Interviewer: The target is a 5'(3')-deoxyribonucleotidase from Pseudomonadota, with this sequence: MAPKLILLDQDGVLADFEQGVRQLWQQTYEQPLPLAERRHFYLCDDMAPQYHQQLAQIYSSKGFFSSLPPMRHGIAAARRLLEAGHDVRICTSPIQAYHYCVAEKFDWVCQHLGEDWLQRIILAKDKTWVRGDILIDDKPQISGSLIPQWQHWIYDQPYNRSQTKQRRVNWAQPETWSELLQ

The starting design is a 73-residue minibinder: DDDDDDDEELLEEFLREFEEELKKNGENEEPRVTIFLSDSDDDPELLIRPEGLSLEALRIFRKKLKKFFQRRR

The two are predicted to dock like this:
């Protein structure tokens, strides 16, 4: 395959945002996350409104983004794509409360991928502003102010399985992405 | 209006502080850092792309970034 510019989302693709919420929720409230079934991209849309403030406090906490566990096989996949000759960038979006999130997304990359990956980070709220060939991202619909250059390959998650138009990627299922390694 | 200009002034202050710290550490290369804040009050656009920095400059960038955003309470 000819070299590509591959954009990887961070949360839900490389960093396990949902597991991080579950862990800190259990730690903070001594109860499991009160979530019946994942059907929507945003966790709050799968939770009763009475929990929305507590959820916001969890992911706005200092250390939350920097302490997220890695997605299974995600770090290895990112390294293999780079070793295959692709230009690999991490194209990530902050939450509205920037004061911990922005810097901690950089800290997370440094911790799991190394300092030499920091220059591969593109933090952007509107991902249509970012050039690339492929964007691997779990968000069901990615819109913005521009017509995107990249093709959206949807990262396989329970809350996006109704999306049938995008090519699906799951790091644990090599057939979904191994063509990029050839 | 003036609120939109305040965001640009804060960004310019960050870049100025970052460049000053680079000079203190002997880093003379001009940083290729794109930082953009939109003028939308409801959902301001943010773009940060630290490209072409040395490892030492990246360490400085991370430190300044943390302090800058934590001051914006």
């Amino acid at each position: 395959m000819a070299p590509k510019l591959i954009l990887l989302d961070q949360d839900g693709v490389l960093a396990d945002f949902e597991q991080g919420v579950r862990q800190l929720w259990q730690q903070t409230y001594e109860q499991p996350l009160p979530l019946a079934e994942r059907r929507h991209f945003y966790l709050c849309d799968d939770m009763a409104p009475q929990y929305h403030q507590q959820l916001a406090q969890i992911y706005s906490s200092k250390g939350f983004f920097s302490s997220l566990p890695p997605m299974r096989h995600g770090i290895a996949a990112a390294r293999r794509l780079l070793e295959a000759g692709h230009d690999v960038r991490i194209c990530t979006s902050p939450i509205q409360a920037y004061h911990y999130c922005v810097a901690e997304k950089f800290d997370w990359v440094c911790q799991h991928l190394g300092e030499d990956w920091l220059q591969r980070i593109i933090l952007a709220k509107d991902k249509t502003w970012v050039r690339g060939d492929i964007l691997i991202d779990d968000k069901p619909q990615i819109s913005g102010s521009l017509i995107p250059q990249w093709q959206h390959w949807i990262y396989d998650q329970p809350y996006n399985r109704s999306q049938t138009k995008q090519r699906r990627v799951n790091w644990a299922q090599p057939e979904t992405w191994s063509e990029l390694l050839q | 209006d003036d609120d939109d200009d305040d965001d640009e002034e804060l960004l310019e202050e960050f870049l100025r502080e970052f460049e000053e710290e680079l000079k203190k550490n002997g880093e003379n290369e001009e940083p290729r850092v794109t930082i953009f804040l939109s003028d939308s009050d409801d959902d301001p656009e943010l773009l940060i792309r630290p490209e072409g920095l040395s490892l030492e400059a990246l360490r400085i960038f991370r430190k300044k970034l943390k302090k800058f955003f934590q001051r914006r309470r």

Where does it sit?

Designer: Its second strand pairs with the target's backbone at L123 and K125, while its second helix lies against the target helices bearing F106, D107 and E115. All structures and binding effects here are computed, not measured.

Interviewer: What comes of P50→M + Q70→E in the binder?

Designer: The pair is predicted to be helpful and becomes the running best. On the second strand, methionine keeps proline's contact with target F106 and adds Q119, which also gains hydrogen bonds to the binder's backbone. Binder E51 loses its salt bridge to target R89, while position 70 still touches target Y100. Removing proline may free the backbone, though neither edit is isolated.

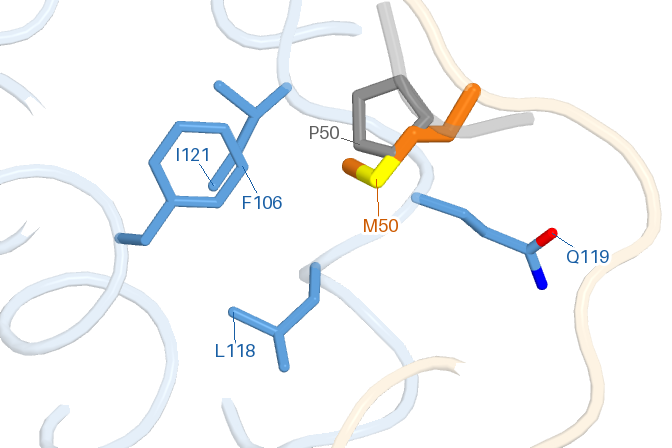
P50→M, old side chain gray and new orange, with target F106 and Q119 in blue. The close-ups each come from a single predicted structure, whose polar contacts are dashed; a bond that most other predictions lack is treated as absent in the text.

Interviewer: And E45→K + I48→M + R72→F?

Designer: This is predicted to be harmful, so it is dropped. M48 keeps the strand pairing and reaches target F106, but K45 loses glutamate's contact with target W129, and F72 finds no stable partner. Removing a negative charge near target D126 apparently fails to compensate.

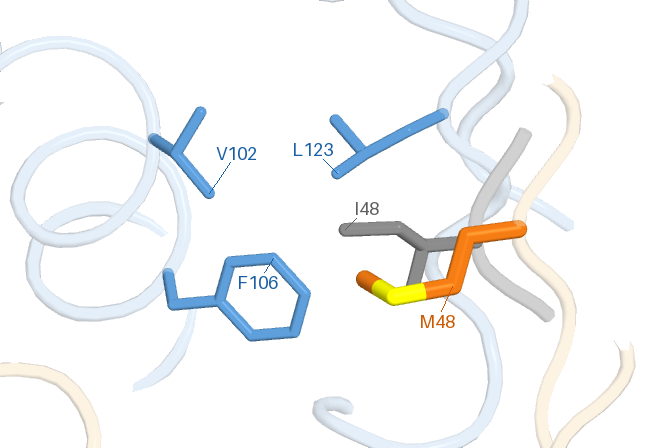
I48→M beside target V102, F106 and L123.

Interviewer: What about L47→V + I48→E?

Designer: They are predicted to be very harmful and are discarded. The original strand residues rest on target A124 and L123, respectively. The variant cannot be placed reliably, so a penalty for burying glutamate is only an inference.

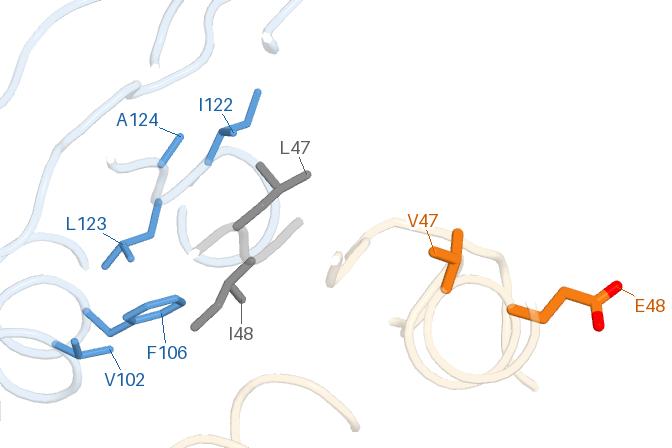
L47→V + I48→E overlaid on the earlier pose, near target I122, L123 and A124.

Interviewer: How does K66→L + F69→Y fare?

Designer: It too is predicted to be very harmful, leaving the running best unchanged. On the second helix, K66 touches target A103, and F69 sits against target Y98 and V102. Tyrosine's hydroxyl might fit poorly there, but the new arrangement is uncertain.

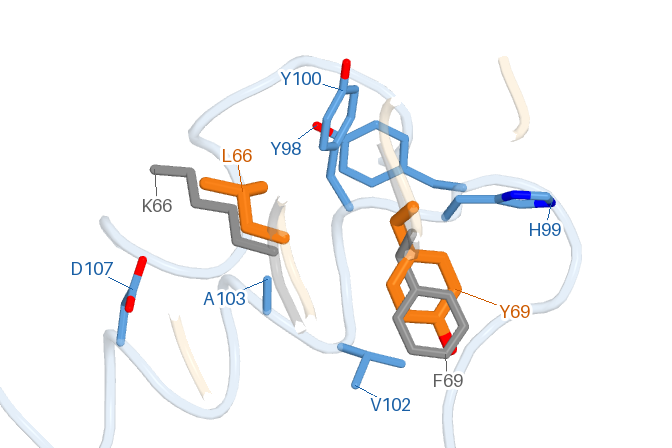
K66→L + F69→Y near target Y98, V102 and A103.

Interviewer: What does E45→N + M50→F do?

Designer: The combination is predicted to be harmful and is not kept. N45 replaces a charge near target D126 with a hydrogen bond to its backbone, and F50 retains methionine's partners. However, binder G52 and L53 lose their backbone bonds to target Q119, and binder D43 its salt bridge to target K125, perhaps outweighing the gain.

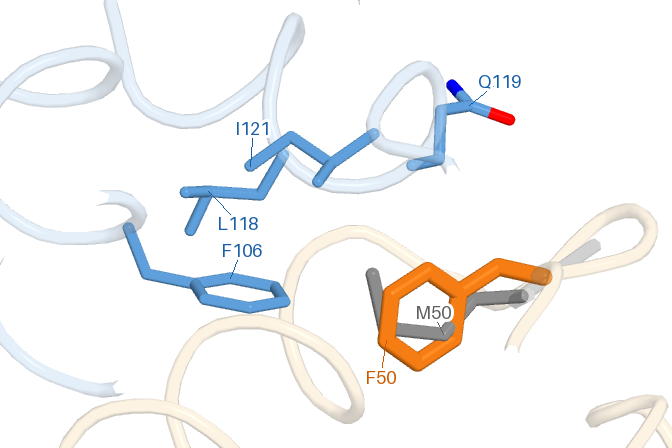
M50→F beside target F106 and Q119.

Interviewer: And L55→E + E70→N?

Designer: These helix edits are predicted to be harmful together, so neither stays. L55 lies against target E115 and D116, and glutamate there plausibly brings repulsion. N70 only grazes target H99 and Y100, where E70 rested on Y100.

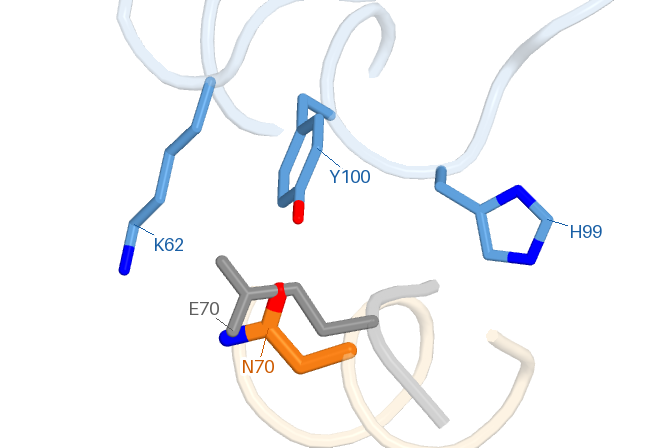
E70→N near target H99 and Y100.

Interviewer: What happens with L47→P + F69→M?

Designer: The pair is predicted to be very harmful and is rejected. No dependable pose shows what becomes of the contacts with target A124, Y98 and V102. Proline could distort the strand, and methionine lacks the aromatic ring; either might be responsible.

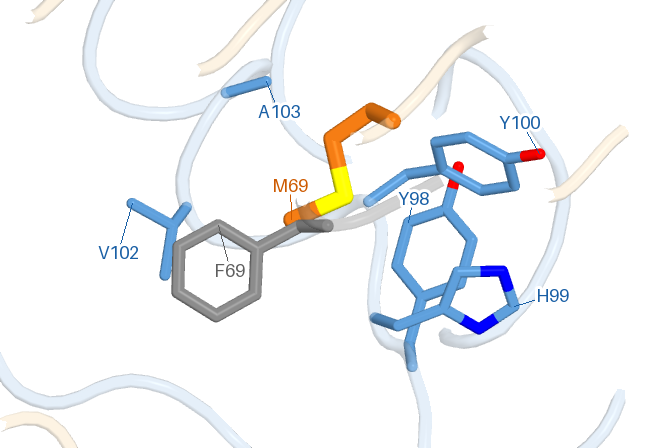
F69→M near target Y98 and V102.

Interviewer: How about K66→R + R72→L?

Designer: Predicted to be helpful, this becomes the running best. R66 keeps lysine's contact with target A103 and adds a salt bridge to D107, plausibly through its longer reach. Loop position 72 goes from brushing target Y98 and H99 to no lasting contact. The bridge is an appealing explanation, but the edits come together.

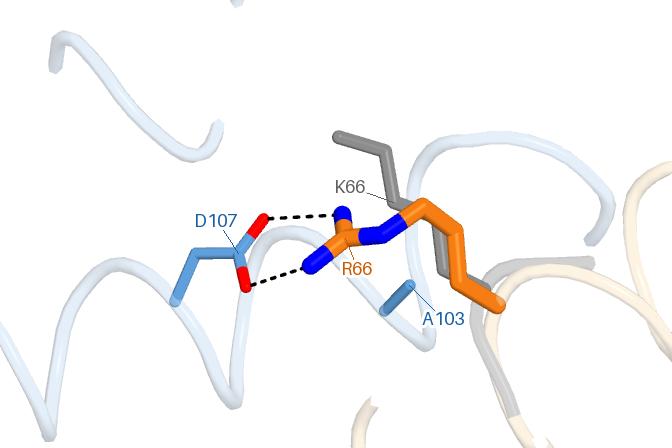
K66→R beside target A103 and D107.

Interviewer: What of E19→F + E45→N + M50→H?

Designer: The set is predicted to be helpful and carries forward. H50 trades contact with target F106 for a hydrogen bond to the backbone of target L118, which methionine's side chain cannot donate. Position 45 still touches target W129, and 19 stays off the interface. The bonds lost with E45→N + M50→F vanish here too, so they appear dispensable.

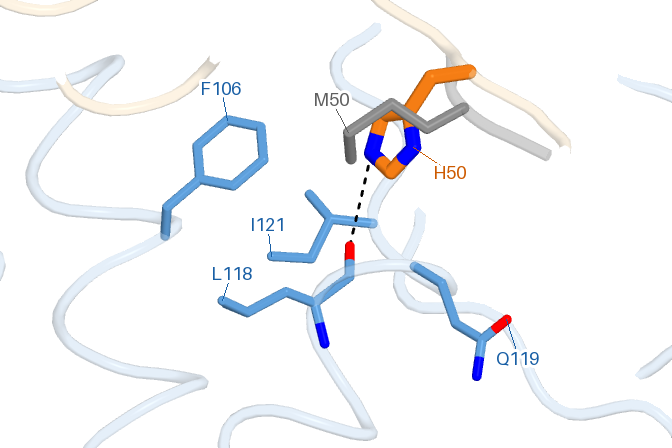
M50→H among target F106, L118, Q119 and I121.

Interviewer: And R49→M + L55→I?

Designer: That is predicted to be harmless but brings no gain, so the running best stands. Strand position 49 still meets target I122, and helix position 55 target E115. Those contacts seem to need little beyond a nonpolar stretch of side chain.

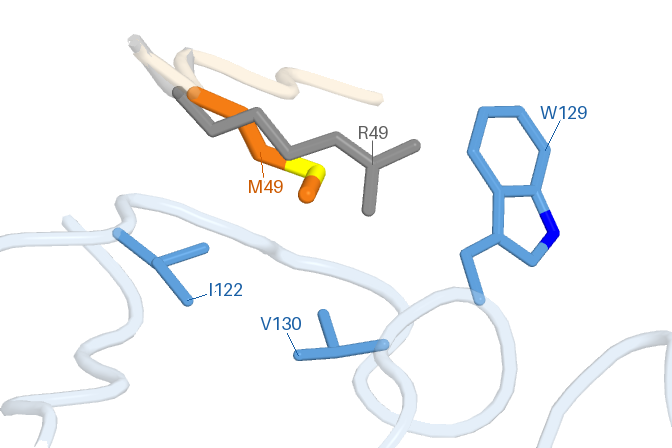
R49→M near target I122 and W129.

Interviewer: What follows from L46→Y + R59→N + R62→M?

Designer: They are predicted to be very harmful and are dropped. Y46 keeps the strand pairing and adds a hydrogen bond to target P94's backbone. But the helix loses its salt bridges to target E115 and D107 from positions 59 and 62, along with R62's packing against target C110 and L118. Those losses probably dominate.

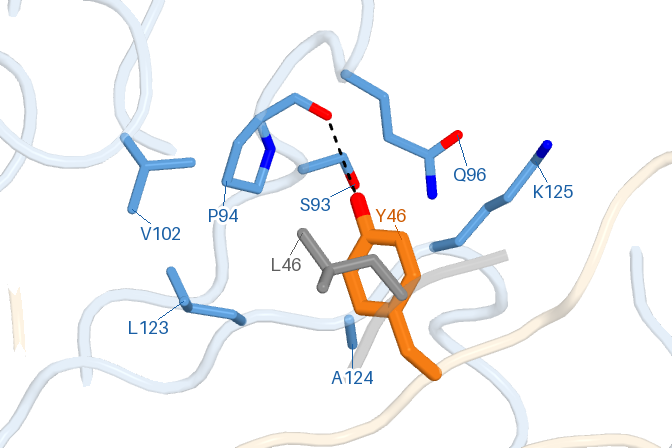
L46→Y beside target P94, L123 and K125.

Interviewer: How does R66→K + F69→L turn out?

Designer: Though chemically modest, it is predicted to be very harmful and is set aside. R66 bridges to target D107, and F69 touches target Y98, H99 and V102; the variant's placement is unreliable. Earlier running bests tolerate lysine, so suspicion falls on losing the ring.

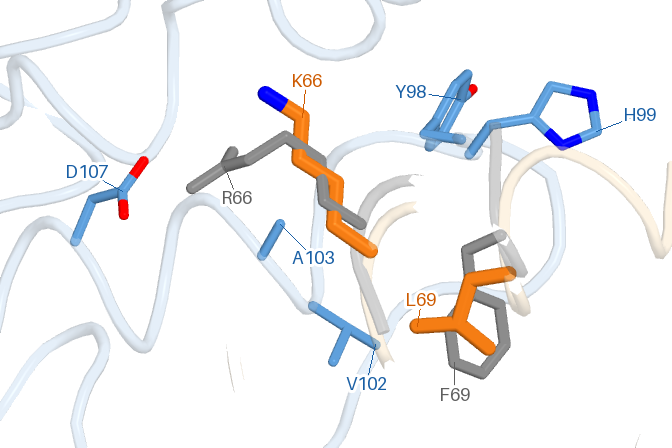
R66→K + F69→L near target Y98, V102 and D107.

Interviewer: And E51→D + R66→L?

Designer: This trial is predicted to be very harmful as well, so both originals stay. E51 and R66 form salt bridges with target R89 and D107. Aspartate may fall short and leucine has no charge, but there is no trustworthy pose to confirm either explanation.

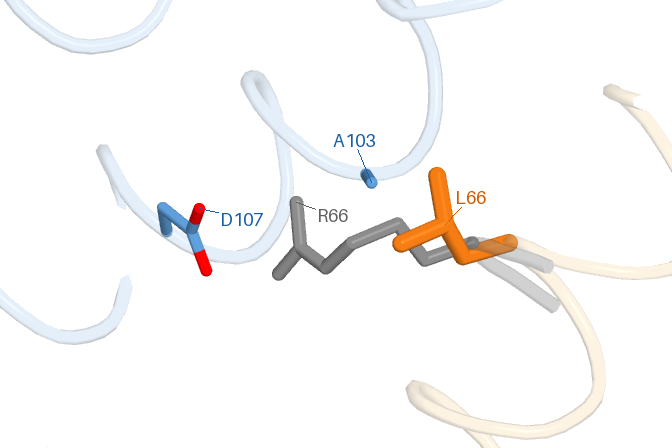
R66→L near target A103 and D107.

Interviewer: What about L11→V + R73→P?

Designer: Together they are predicted to be helpful and join the running best. Position 11, in the first helix, has no stable target contact either way, and terminal position 73 still just brushes target H99. The contacts don't explain the gain.

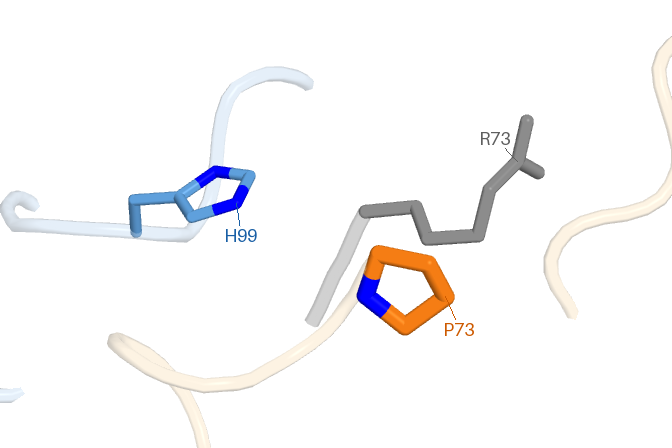
R73→P near target H99.

Interviewer: What does D39→T + L55→I bring?

Designer: It is predicted to be helpful and is kept. Loop residue T39 newly grazes target Y98, while I55 rests on target E115 as leucine did. L55→I gave no gain alongside R49→M, which hints at threonine without isolating it.

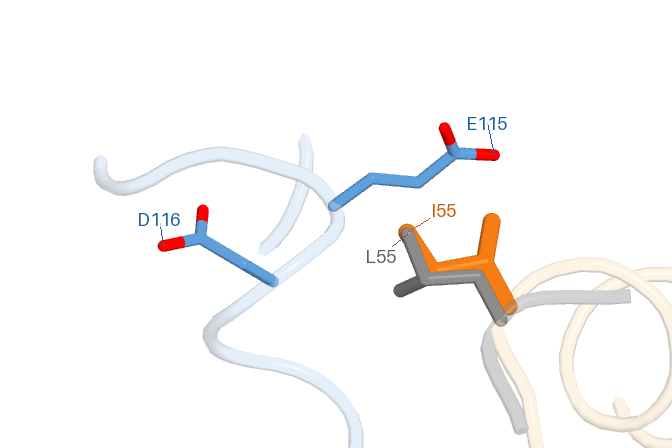
L55→I beside target E115 and D116.

Interviewer: And F18→L + N28→K + K64→M?

Designer: These are predicted to be harmless, with no advantage, and are not adopted. They lie in the first helix, a loop and the second helix, and none steadily touches the target before or after.

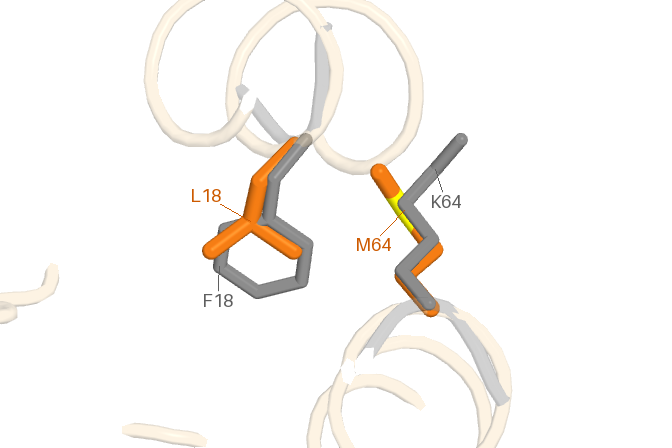
F18→L + K64→M, with no target residue close enough to draw.

Interviewer: Which design is best overall?

Designer: The one carrying L11→V + E19→F + D39→T + E45→N + P50→H + L55→I + K66→R + Q70→E + R72→L + R73→P. It is predicted to be far better than the start, with a confidently modelled interface: DDDDDDDEELVEEFLREFFEELKKNGENEEPRVTIFLSTSDDDPNLLIRHEGLSIEALRIFRKKLRKFFERLP

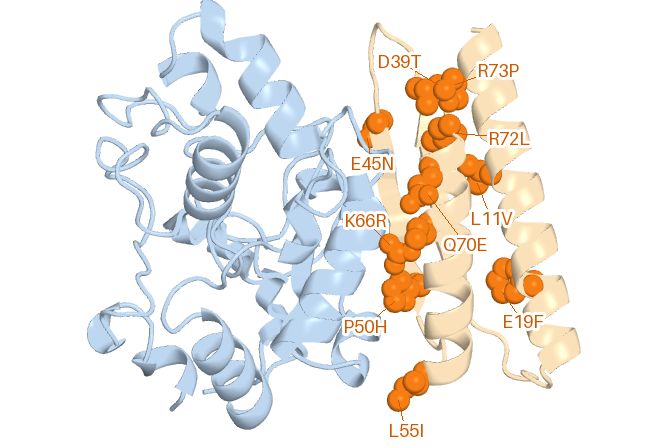
The final complex, target pale blue and binder pale orange, with changed side chains as orange spheres.

Interviewer: What does this target want from a binder?

Designer: The predictions favor a strand with nonpolar L46, L47 and I48, its backbone paired with target L123 and K125. Further along, they favor histidine at 50, which in the final model hydrogen-bonds to the backbone of target L118 and I121, and glutamate at 51 opposite target R89.

On the binder's helix, they favor arginines at 59, 62 and 66 facing target E115 and D107, aliphatic side chains at 55, 58 and 65, and phenylalanine at 69 against target Y98, H99 and V102.

They argue against acidic residues at binder positions 48 and 55, proline at 47, uncharged replacements for those arginines, and tyrosine, methionine or leucine at 69. Each warning comes from combined edits, so the blame on any single residue remains an inference.